# Nanobody substitutions against a Lacticaseibacillus helix-turn-helix regulator

The site on this Lacticaseibacillus helix-turn-helix transcriptional regulator posed a problem of mixed chemistry. Nonpolar side chains lay among lysines, acids and amides, so a nanobody had to cover greasy surface without stranding polar groups away from water. All structures and binding effects described here were computed, not measured.

Target sequence: DNHVIAIRQALSTLFTEAVEKAQNDAVQRERYLMKKEVCAYLKISNNTLDKWLRLGLPRINVCGTVRYDRVAIDQWVQTRMERW

Starting nanobody: QVQLQESGGGLVQPGGSLRLSCAASGSSFVLLGAGWYRQAPGKQREQVATIDYDGDTDYADSVKGRFTISRDNAKNTVYLQMNSLKPEDTAVYYCNAHALIRGRGPRDSWGQGTQVTVSS

Structure prediction before any mutation:
């Protein structure tokens, strides 16, 4: 029956799109961290993170909301590893 | 991979002292943080002391004033000085290291554990 086939295809498409959105949302949450999450990720104290911010650790400040890009942080810390 | 080698455990009388060492080795890593954890029989593993890259420390309330964590970055070694030991400090002590490995981001490593026994 053509109507049943069309309904199944539409449901499959909606499910696929929902799964892709959920996966993308999860990636965004793991990548963009709050300050306390950066401390947990690197296992450093808030005092150490404040020092690293003064030394140039990257952050994103959009309309008063501060977030930290995990990829940029990894690169910054790796660069310091090469200096030390 | 970062490998951890613990030493310094043993049997000691109440009131005695021990110094645990944890040497980290591997290729191309930075020791971001490290800590000592302990697990007594039948209990969950608990944090004893941690130290981060810049030397900031945190201690469990039960060991404050008696235990001191320190690090020697040149040797990639972390120490736990344990003074005024009590029978309730008896446990297997595990070293944990949080290391940035080139190209892979931060990773946790655990030591094999060293037994500390405080008994008359």
């Amino acid at each position: 029956d053509n109507h049943v086939i069309a309904i199944r295809q539409a449901l499959s498409t909606l499910f696929t799109e929902a799964v892709e959105k959920a996966q993308n949302d999860a990636v965004q949450r793991e990548r963009y961290l709050m300050k306390k999450e950066v401390c947990a990720y690197l296992k450093i104290s808030n005092n150490t993170l404040d020092k690293w911010l003064r030394l140039g650790l990257p952050r994103i400040n959009v309309c008063g909301t501060v977030r930290y890009d995990r990829v940029a942080i990894d690169q910054w810390v790796q660069t310091r590893m090469e200096r030390w | 991979q970062v490998q951890l080698q613990e030493s310094g455990g043993g049997l000691v009388q109440p009131g005695g002292s021990l110094r645990l060492s944890c040497a980290a080795s591997g290729s191309s890593f930075v020791l971001l943080g490290a800590g000592w954890y302990r697990q007594a029989p039948g209990k969950q593993r608990e944090q004893v002391a941690t130290i981060d890259y810049d030397g900031d420390t945190d201690y469990a309330d039960s060991v404050k004033g008696r235990f001191t964590i320190s690090r020697d970055n040149a040797k990639n070694t972390v120490y736990l000085q344990m003074n005024s030991l009590k029978p309730e400090d008896t446990a297997v002590y595990y070293c944990n290291a949080h290391a940035l490995i080139r190209g892979r981001g931060p990773r946790d490593s655990w030591g094999q554990g060293t037994q500390v026994t405080v008994s008359s």

Numbering is sequential along each chain, with no antibody scheme. Each mutant was compared with the parent sequence, the best design up to that point.

## 1. Positions 52 and 54

The first mutant changed CDR2 aspartate 52 to glutamate and aspartate 54 to threonine. Asp52 had hydrogen-bonded to target Ser45 and Thr48, while Asp54 formed a salt bridge with target Lys51. The pair was expected to weaken the complex. No reliable pose emerged; a longer acid or the missing charge could have been responsible.

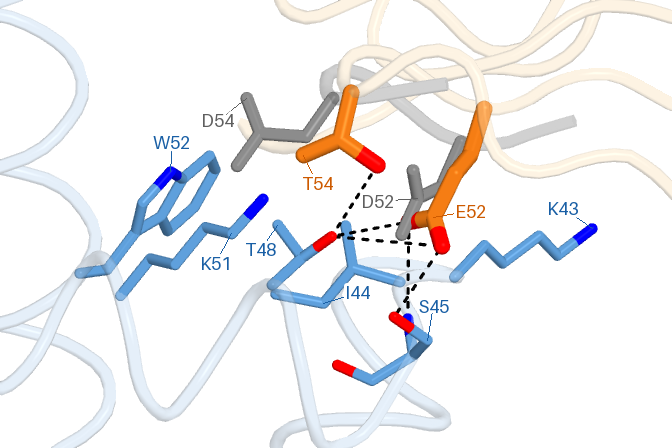
Aspartate 52 to glutamate and aspartate 54 to threonine near target Ser45, Thr48 and Lys51, with old side chains gray, new ones orange and target residues blue. Each close-up shows one of several predicted models, with close polar atoms joined by dashes; a bond that most other predictions lack is treated as absent in the text.

## 2. Positions 52 and 56

Aspartate 52 to asparagine was combined with aspartate 56 to asparagine, neutralizing two CDR2 acids that hydrogen-bonded to target Ser45. The mutant ranked higher for predicted binding and became the parent sequence.

Asn52 rested against target Lys43, and Asn56 only grazed Ser45. Binder Tyr53 gained a backbone-to-backbone hydrogen bond with Lys43 and packing against target Ile44 and Thr48. This rearrangement may have outweighed the loss of binder Asp54's salt bridge, although neither substitution could be credited separately.

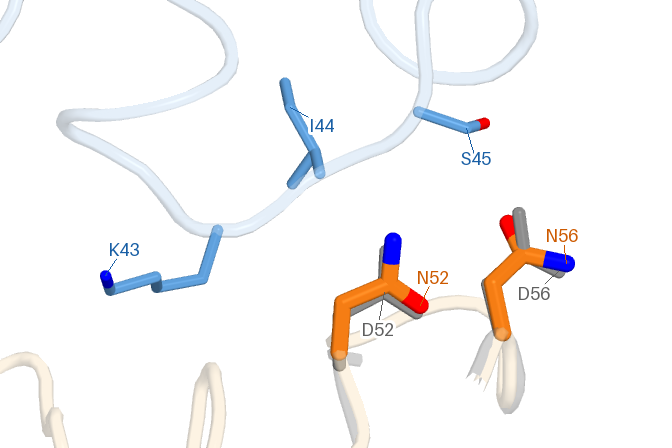
Aspartates 52 and 56 to asparagine beside target Lys43, Ile44 and Ser45, with the old binder overlaid on the new pose.

## 3. Position 108

In CDR3, aspartate 108 to tyrosine replaced a residue that had initially paired with target Lys43 but no longer held a steady contact. The prediction was that the nanobody plausibly bound better, and the substitution was kept.

Tyr108 packed against target Gln23, Val27 and Lys43, hydrogen-bonded to Lys43 and used its backbone to bond to target Asn24. Binder framework Trp110 also engaged target Val19 and Glu20. The ring probably bridged the helix and the Lys43 loop.

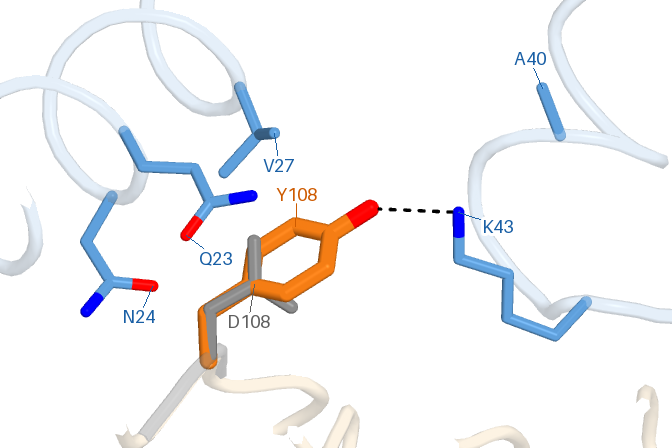
Aspartate 108 to tyrosine near target Gln23, Asn24, Val27 and Lys43, with the old binder overlaid on the new pose.

## 4. Positions 52, 106 and 108

This mutant combined asparagine 52 to tyrosine, proline 106 to arginine and tyrosine 108 to histidine. The old residues had touched target Lys43, Tyr41 and the Gln23–Val27 patch, respectively. The substitutions were expected to weaken the complex greatly. With no dependable pose and three contacts altered together, the cause remained unresolved.

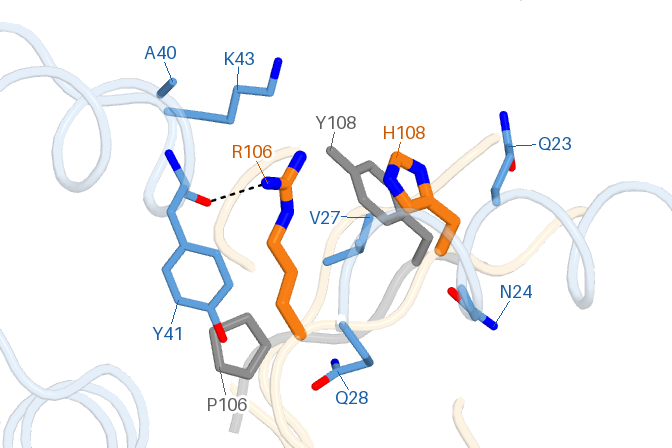
Tyrosine 108 to histidine and proline 106 to arginine near target Gln23, Val27, Tyr41 and Lys43.

## 5. Position 33

Glycine 33 to asparagine added a side chain where CDR1 had only brushed target Lys43. Against the parent sequence, the mutant ranked far lower for predicted binding. It could not be placed with confidence. A poorly satisfied amide was one possible cause, but the contacts did not establish this.

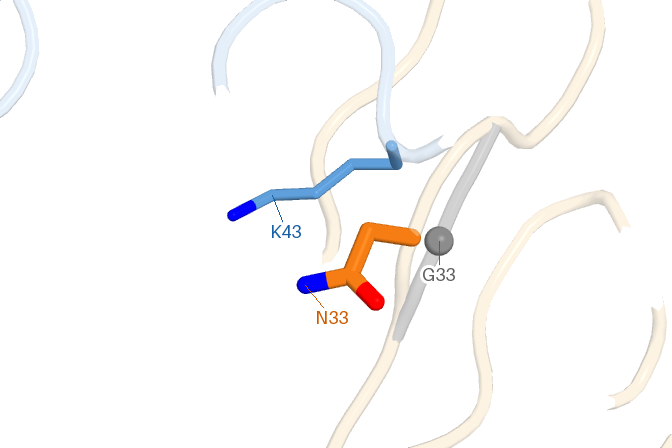
Glycine 33 to asparagine beside target Lys43, with the mutant overlaid on the earlier pose.

## 6. Position 28

Serine 28 to asparagine altered a CDR1 residue in marginal contact with target Trp84. The modelled nanobody plausibly bound about as well, and the parent sequence was retained. Asn28 merely skimmed target Met81, suggesting a peripheral position.

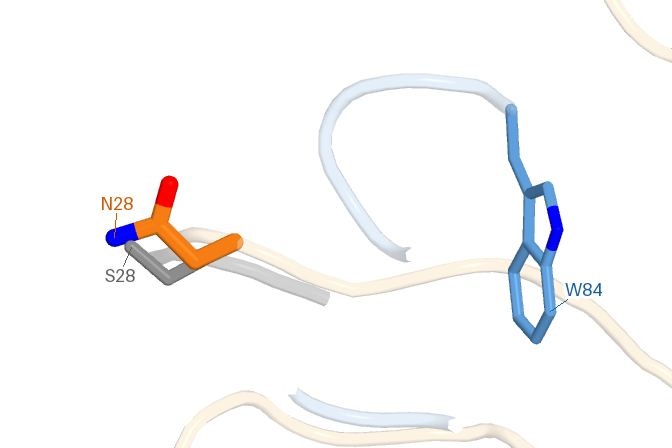
Serine 28 to asparagine near target Trp84.

## 7. Position 32

Leucine 32 to isoleucine reshaped a CDR1 side chain packed against target Leu42 and Lys43. This was expected to weaken the complex severely. No reliable pose was obtained. Isoleucine is similarly hydrophobic but branches nearer the backbone, so shape probably mattered here.

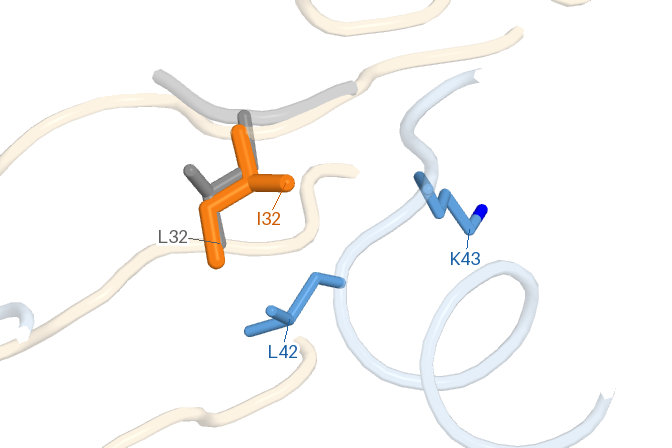
Leucine 32 to isoleucine beside target Leu42 and Lys43.

## 8. Position 108

Tyrosine 108 to glycine removed the binder ring lying against target Gln23, Val27 and Lys43. The mutant ranked far below the parent sequence in predicted binding. Gly108 made no lasting contact, the pose shifted, and binder Trp110 lost target Val19, Glu20 and Gln23. The tyrosine apparently supported neighbouring contacts as well as its own.

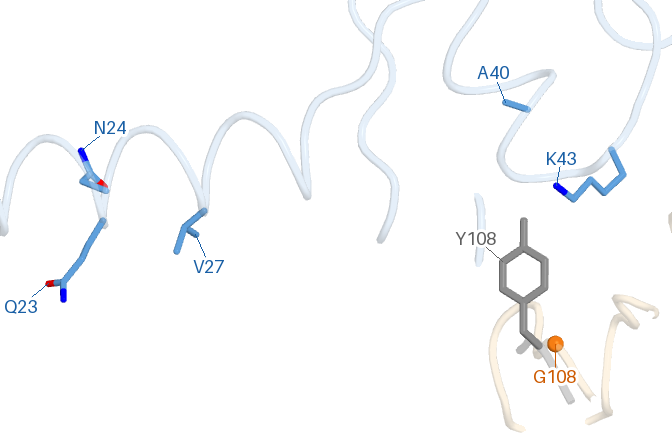
Tyrosine 108 to glycine near target Gln23, Asn24, Val27 and Lys43.

## 9. Position 108

Tyrosine 108 to histidine, now alone, placed a different ring at the same target patch. By prediction, the nanobody plausibly bound far worse. Its pose was uncertain. The smaller, more polar imidazole probably could not reproduce both the packing and the hydrogen bond to target Lys43.

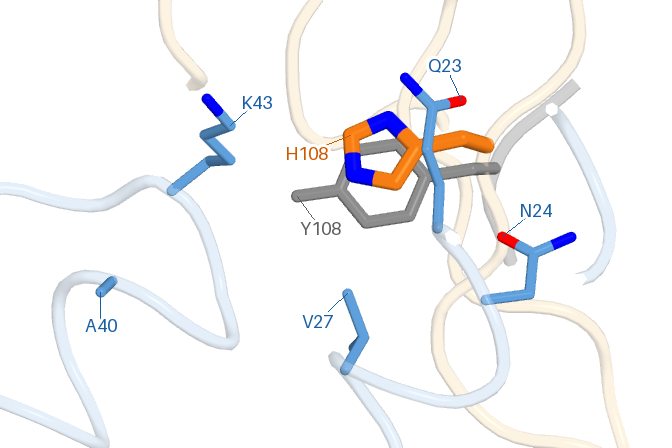
Tyrosine 108 to histidine near target Gln23, Asn24, Val27 and Lys43.

## 10. Position 103

Glycine 103 to asparagine changed a CDR3 residue whose backbone hydrogen-bonded to target Gln78. The complex was expected to remain about as strong, and the substitution was not kept. Asn103 preserved that bond and added another to Gln78, but binder Ile101 lost its own, perhaps cancelling the gain.

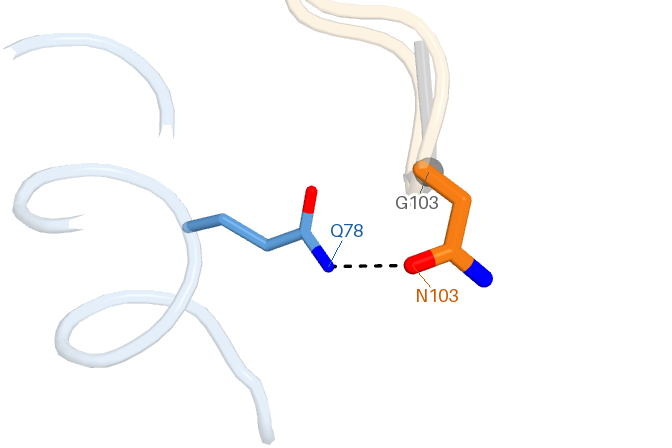
Glycine 103 to asparagine beside target Gln78.

## 11. Positions 29, 96 and 100

Phenylalanine 29 to tyrosine, asparagine 96 to arginine and leucine 100 to isoleucine were introduced together. Phe29 and Asn96 had lightly touched target Met81 and Gln23, respectively, while Leu100 packed against target Val77, Met81 and Trp84. The mutant ranked far lower for predicted binding. It yielded no trustworthy pose, and no single substitution could be blamed.

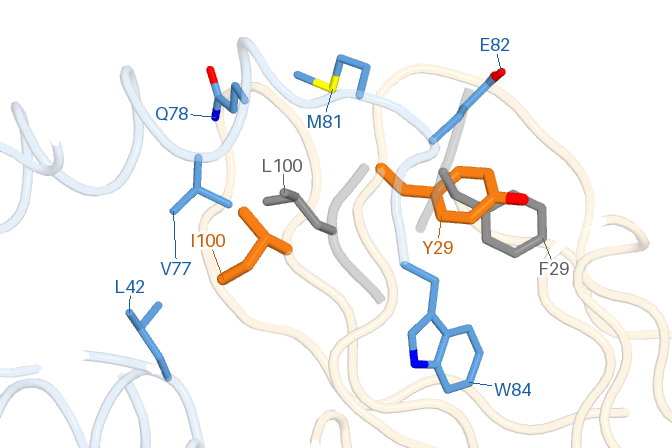
Leucine 100 to isoleucine and phenylalanine 29 to tyrosine near target Val77, Met81 and Trp84.

## 12. Position 100

Leucine 100 to phenylalanine enlarged the CDR3 side chain facing target Val77, Met81 and Trp84. The modelled nanobody plausibly bound far better and became the parent sequence.

Phe100 kept Val77 and Met81, left Trp84 and reached target Asp74 and Gln78; binder Arg102 also settled against Gln78. The broad nonpolar ring probably covered this helical face more fully than leucine.

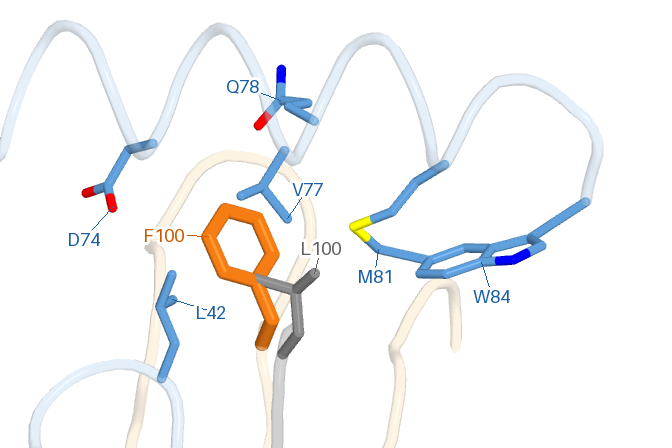
Leucine 100 to phenylalanine near target Asp74, Val77, Gln78 and Met81.

## 13. Positions 52 and 108

Asparagine 52 to aspartate and tyrosine 108 to aspartate restored two original acids. Both outgoing residues had touched target Lys43, and Tyr108 also covered target Gln23 and Val27. The pair was expected to weaken the complex greatly.

Both aspartates made only glancing contacts. Binder Asp54 regained its salt bridge with target Lys51, but framework Arg45 lost target Phe15 and Thr16. Given the earlier mutants, losing Tyr108 was the likelier cause.

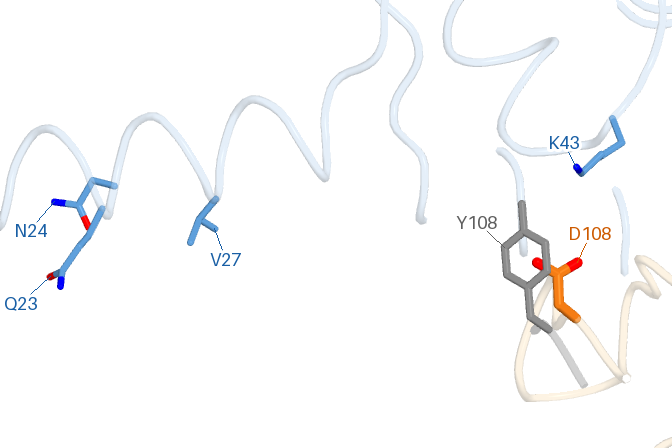
Tyrosine 108 to aspartate near target Gln23, Asn24, Val27 and Lys43.

## 14. Position 53

Tyrosine 53 to phenylalanine removed the hydroxyl from a CDR2 residue that packed against target Ile44, Thr48 and Trp52 and shared a backbone hydrogen bond with target Lys43. The mutant ranked far lower for predicted binding. No reliable pose emerged, and the contacts, which included no bond from the hydroxyl, did not explain the loss.

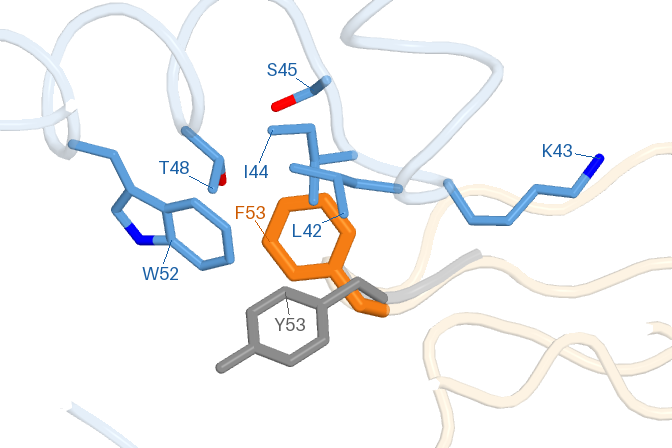
Tyrosine 53 to phenylalanine near target Ile44, Thr48 and Trp52, with the mutant overlaid on the earlier pose.

## 15. Positions 32 and 100

Leucine 32 to methionine accompanied phenylalanine 100 to isoleucine. Leu32 had touched target Leu42 and Lys43, and Phe100 the target helix from Asp74 to Met81. In the prediction, the nanobody plausibly bound worse. Met32 kept only Leu42, while Ile100 gave up Asp74 and Gln78 for target Trp84. Reduced packing at either position could have contributed.

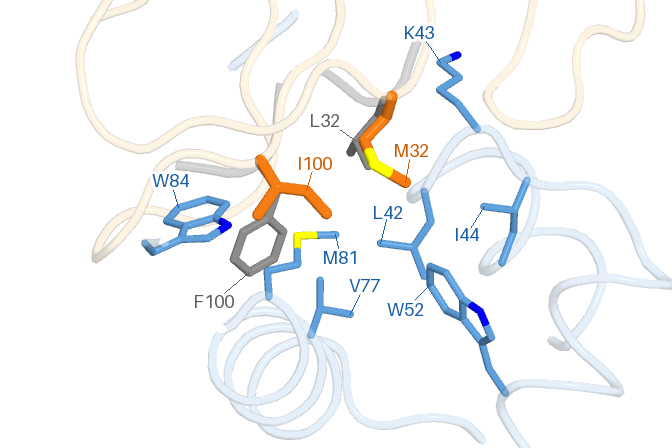
Phenylalanine 100 to isoleucine and leucine 32 to methionine near target Leu42, Lys43, Val77 and Met81.

## 16. Positions 56 and 100

Asparagine 56 to glutamate was paired with phenylalanine 100 to tyrosine. Asn56 had grazed target Ser45, and Phe100 lay against the helix bearing target Val77. The substitutions were expected to weaken the complex.

Tyr100 added hydrogen bonds to target Asp74 and packing against target Leu42, while Glu56 remained marginal and binder Arg102 lost its packing against target Gln78. Dehydrating the hydroxyl or adding the charge may have cost more than the new bonds returned.

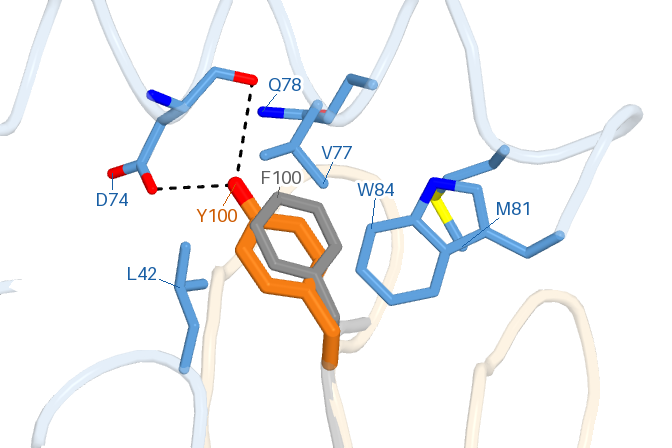
Phenylalanine 100 to tyrosine near target Leu42, Asp74, Val77 and Gln78.

## 17. Positions 33, 52 and 53

This mutant combined glycine 33 to tryptophan, asparagine 52 to aspartate and tyrosine 53 to phenylalanine. All three old residues had contacted target Lys43, Gly33 only faintly. It ranked higher for predicted binding and became the parent sequence.

Trp33 packed against Lys43, Asp52 brushed target Ser45, and Phe53 lay against target Trp52 and Trp84. Binder Asp54 recovered its salt bridge with target Lys51. Because Phe53 alone had fared badly, the substitutions probably depended on one another, perhaps with the indole covering the lysine as CDR2 rearranged.

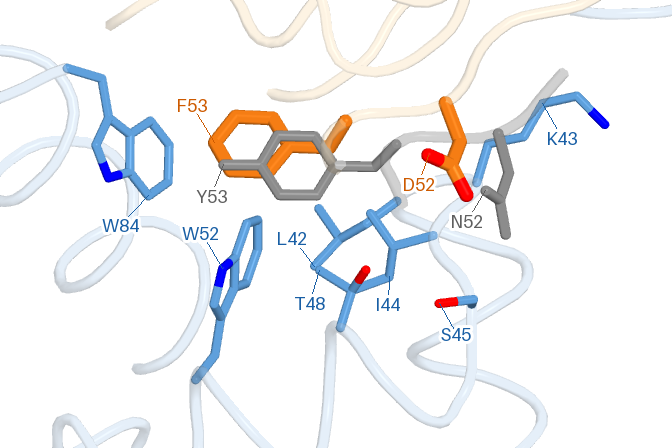
Tyrosine 53 to phenylalanine and asparagine 52 to aspartate near target Lys43, Ser45, Trp52 and Trp84.

## Overall design and preferences of the site

Mutant 17 was the best design, with a confidently modelled interface and predicted binding far above the starting nanobody's. It differed from the start at Trp33, Phe53, Asn56, Phe100 and Tyr108.

Final nanobody: QVQLQESGGGLVQPGGSLRLSCAASGSSFVLLWAGWYRQAPGKQREQVATIDFDGNTDYADSVKGRFTISRDNAKNTVYLQMNSLKPEDTAVYYCNAHAFIRGRGPRYSWGQGTQVTVSS

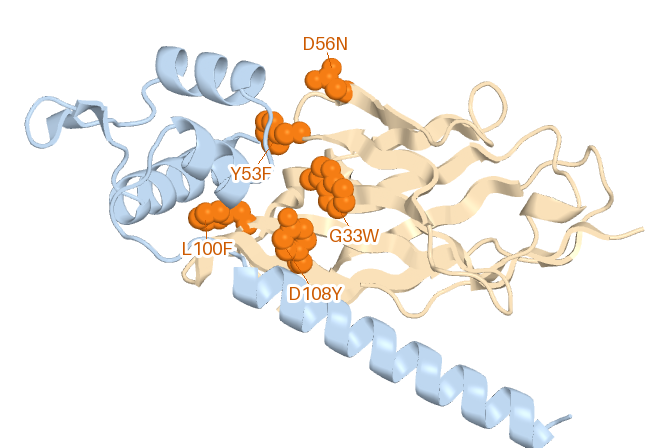
The final complex, with the target pale blue, the binder pale orange and side chains differing from the start as orange spheres.

The predictions favored aromatic anchors in CDR3: phenylalanine at binder position 100, against target Val77, Gln78 and Met81, and tyrosine at 108, spanning target Gln23, Val27 and Lys43. They also favored leucine at binder position 32, against target Leu42. Binder Trp33 over Lys43 and Phe53 against target Trp52 and Trp84 were supported only together with Asp52, in an arrangement where binder Asp54 paired with target Lys51. Framework Arg45 and Trp110 extended the interface along the target helix bearing Thr16.

The predictions disfavored glycine, histidine or aspartate at binder position 108, isoleucine at 32, asparagine at 33 and an unaccompanied phenylalanine at 53, while asparagine at 28 or 103 changed little. Overall, they favored well-fitted packing over simply adding hydrogen bonds or charges.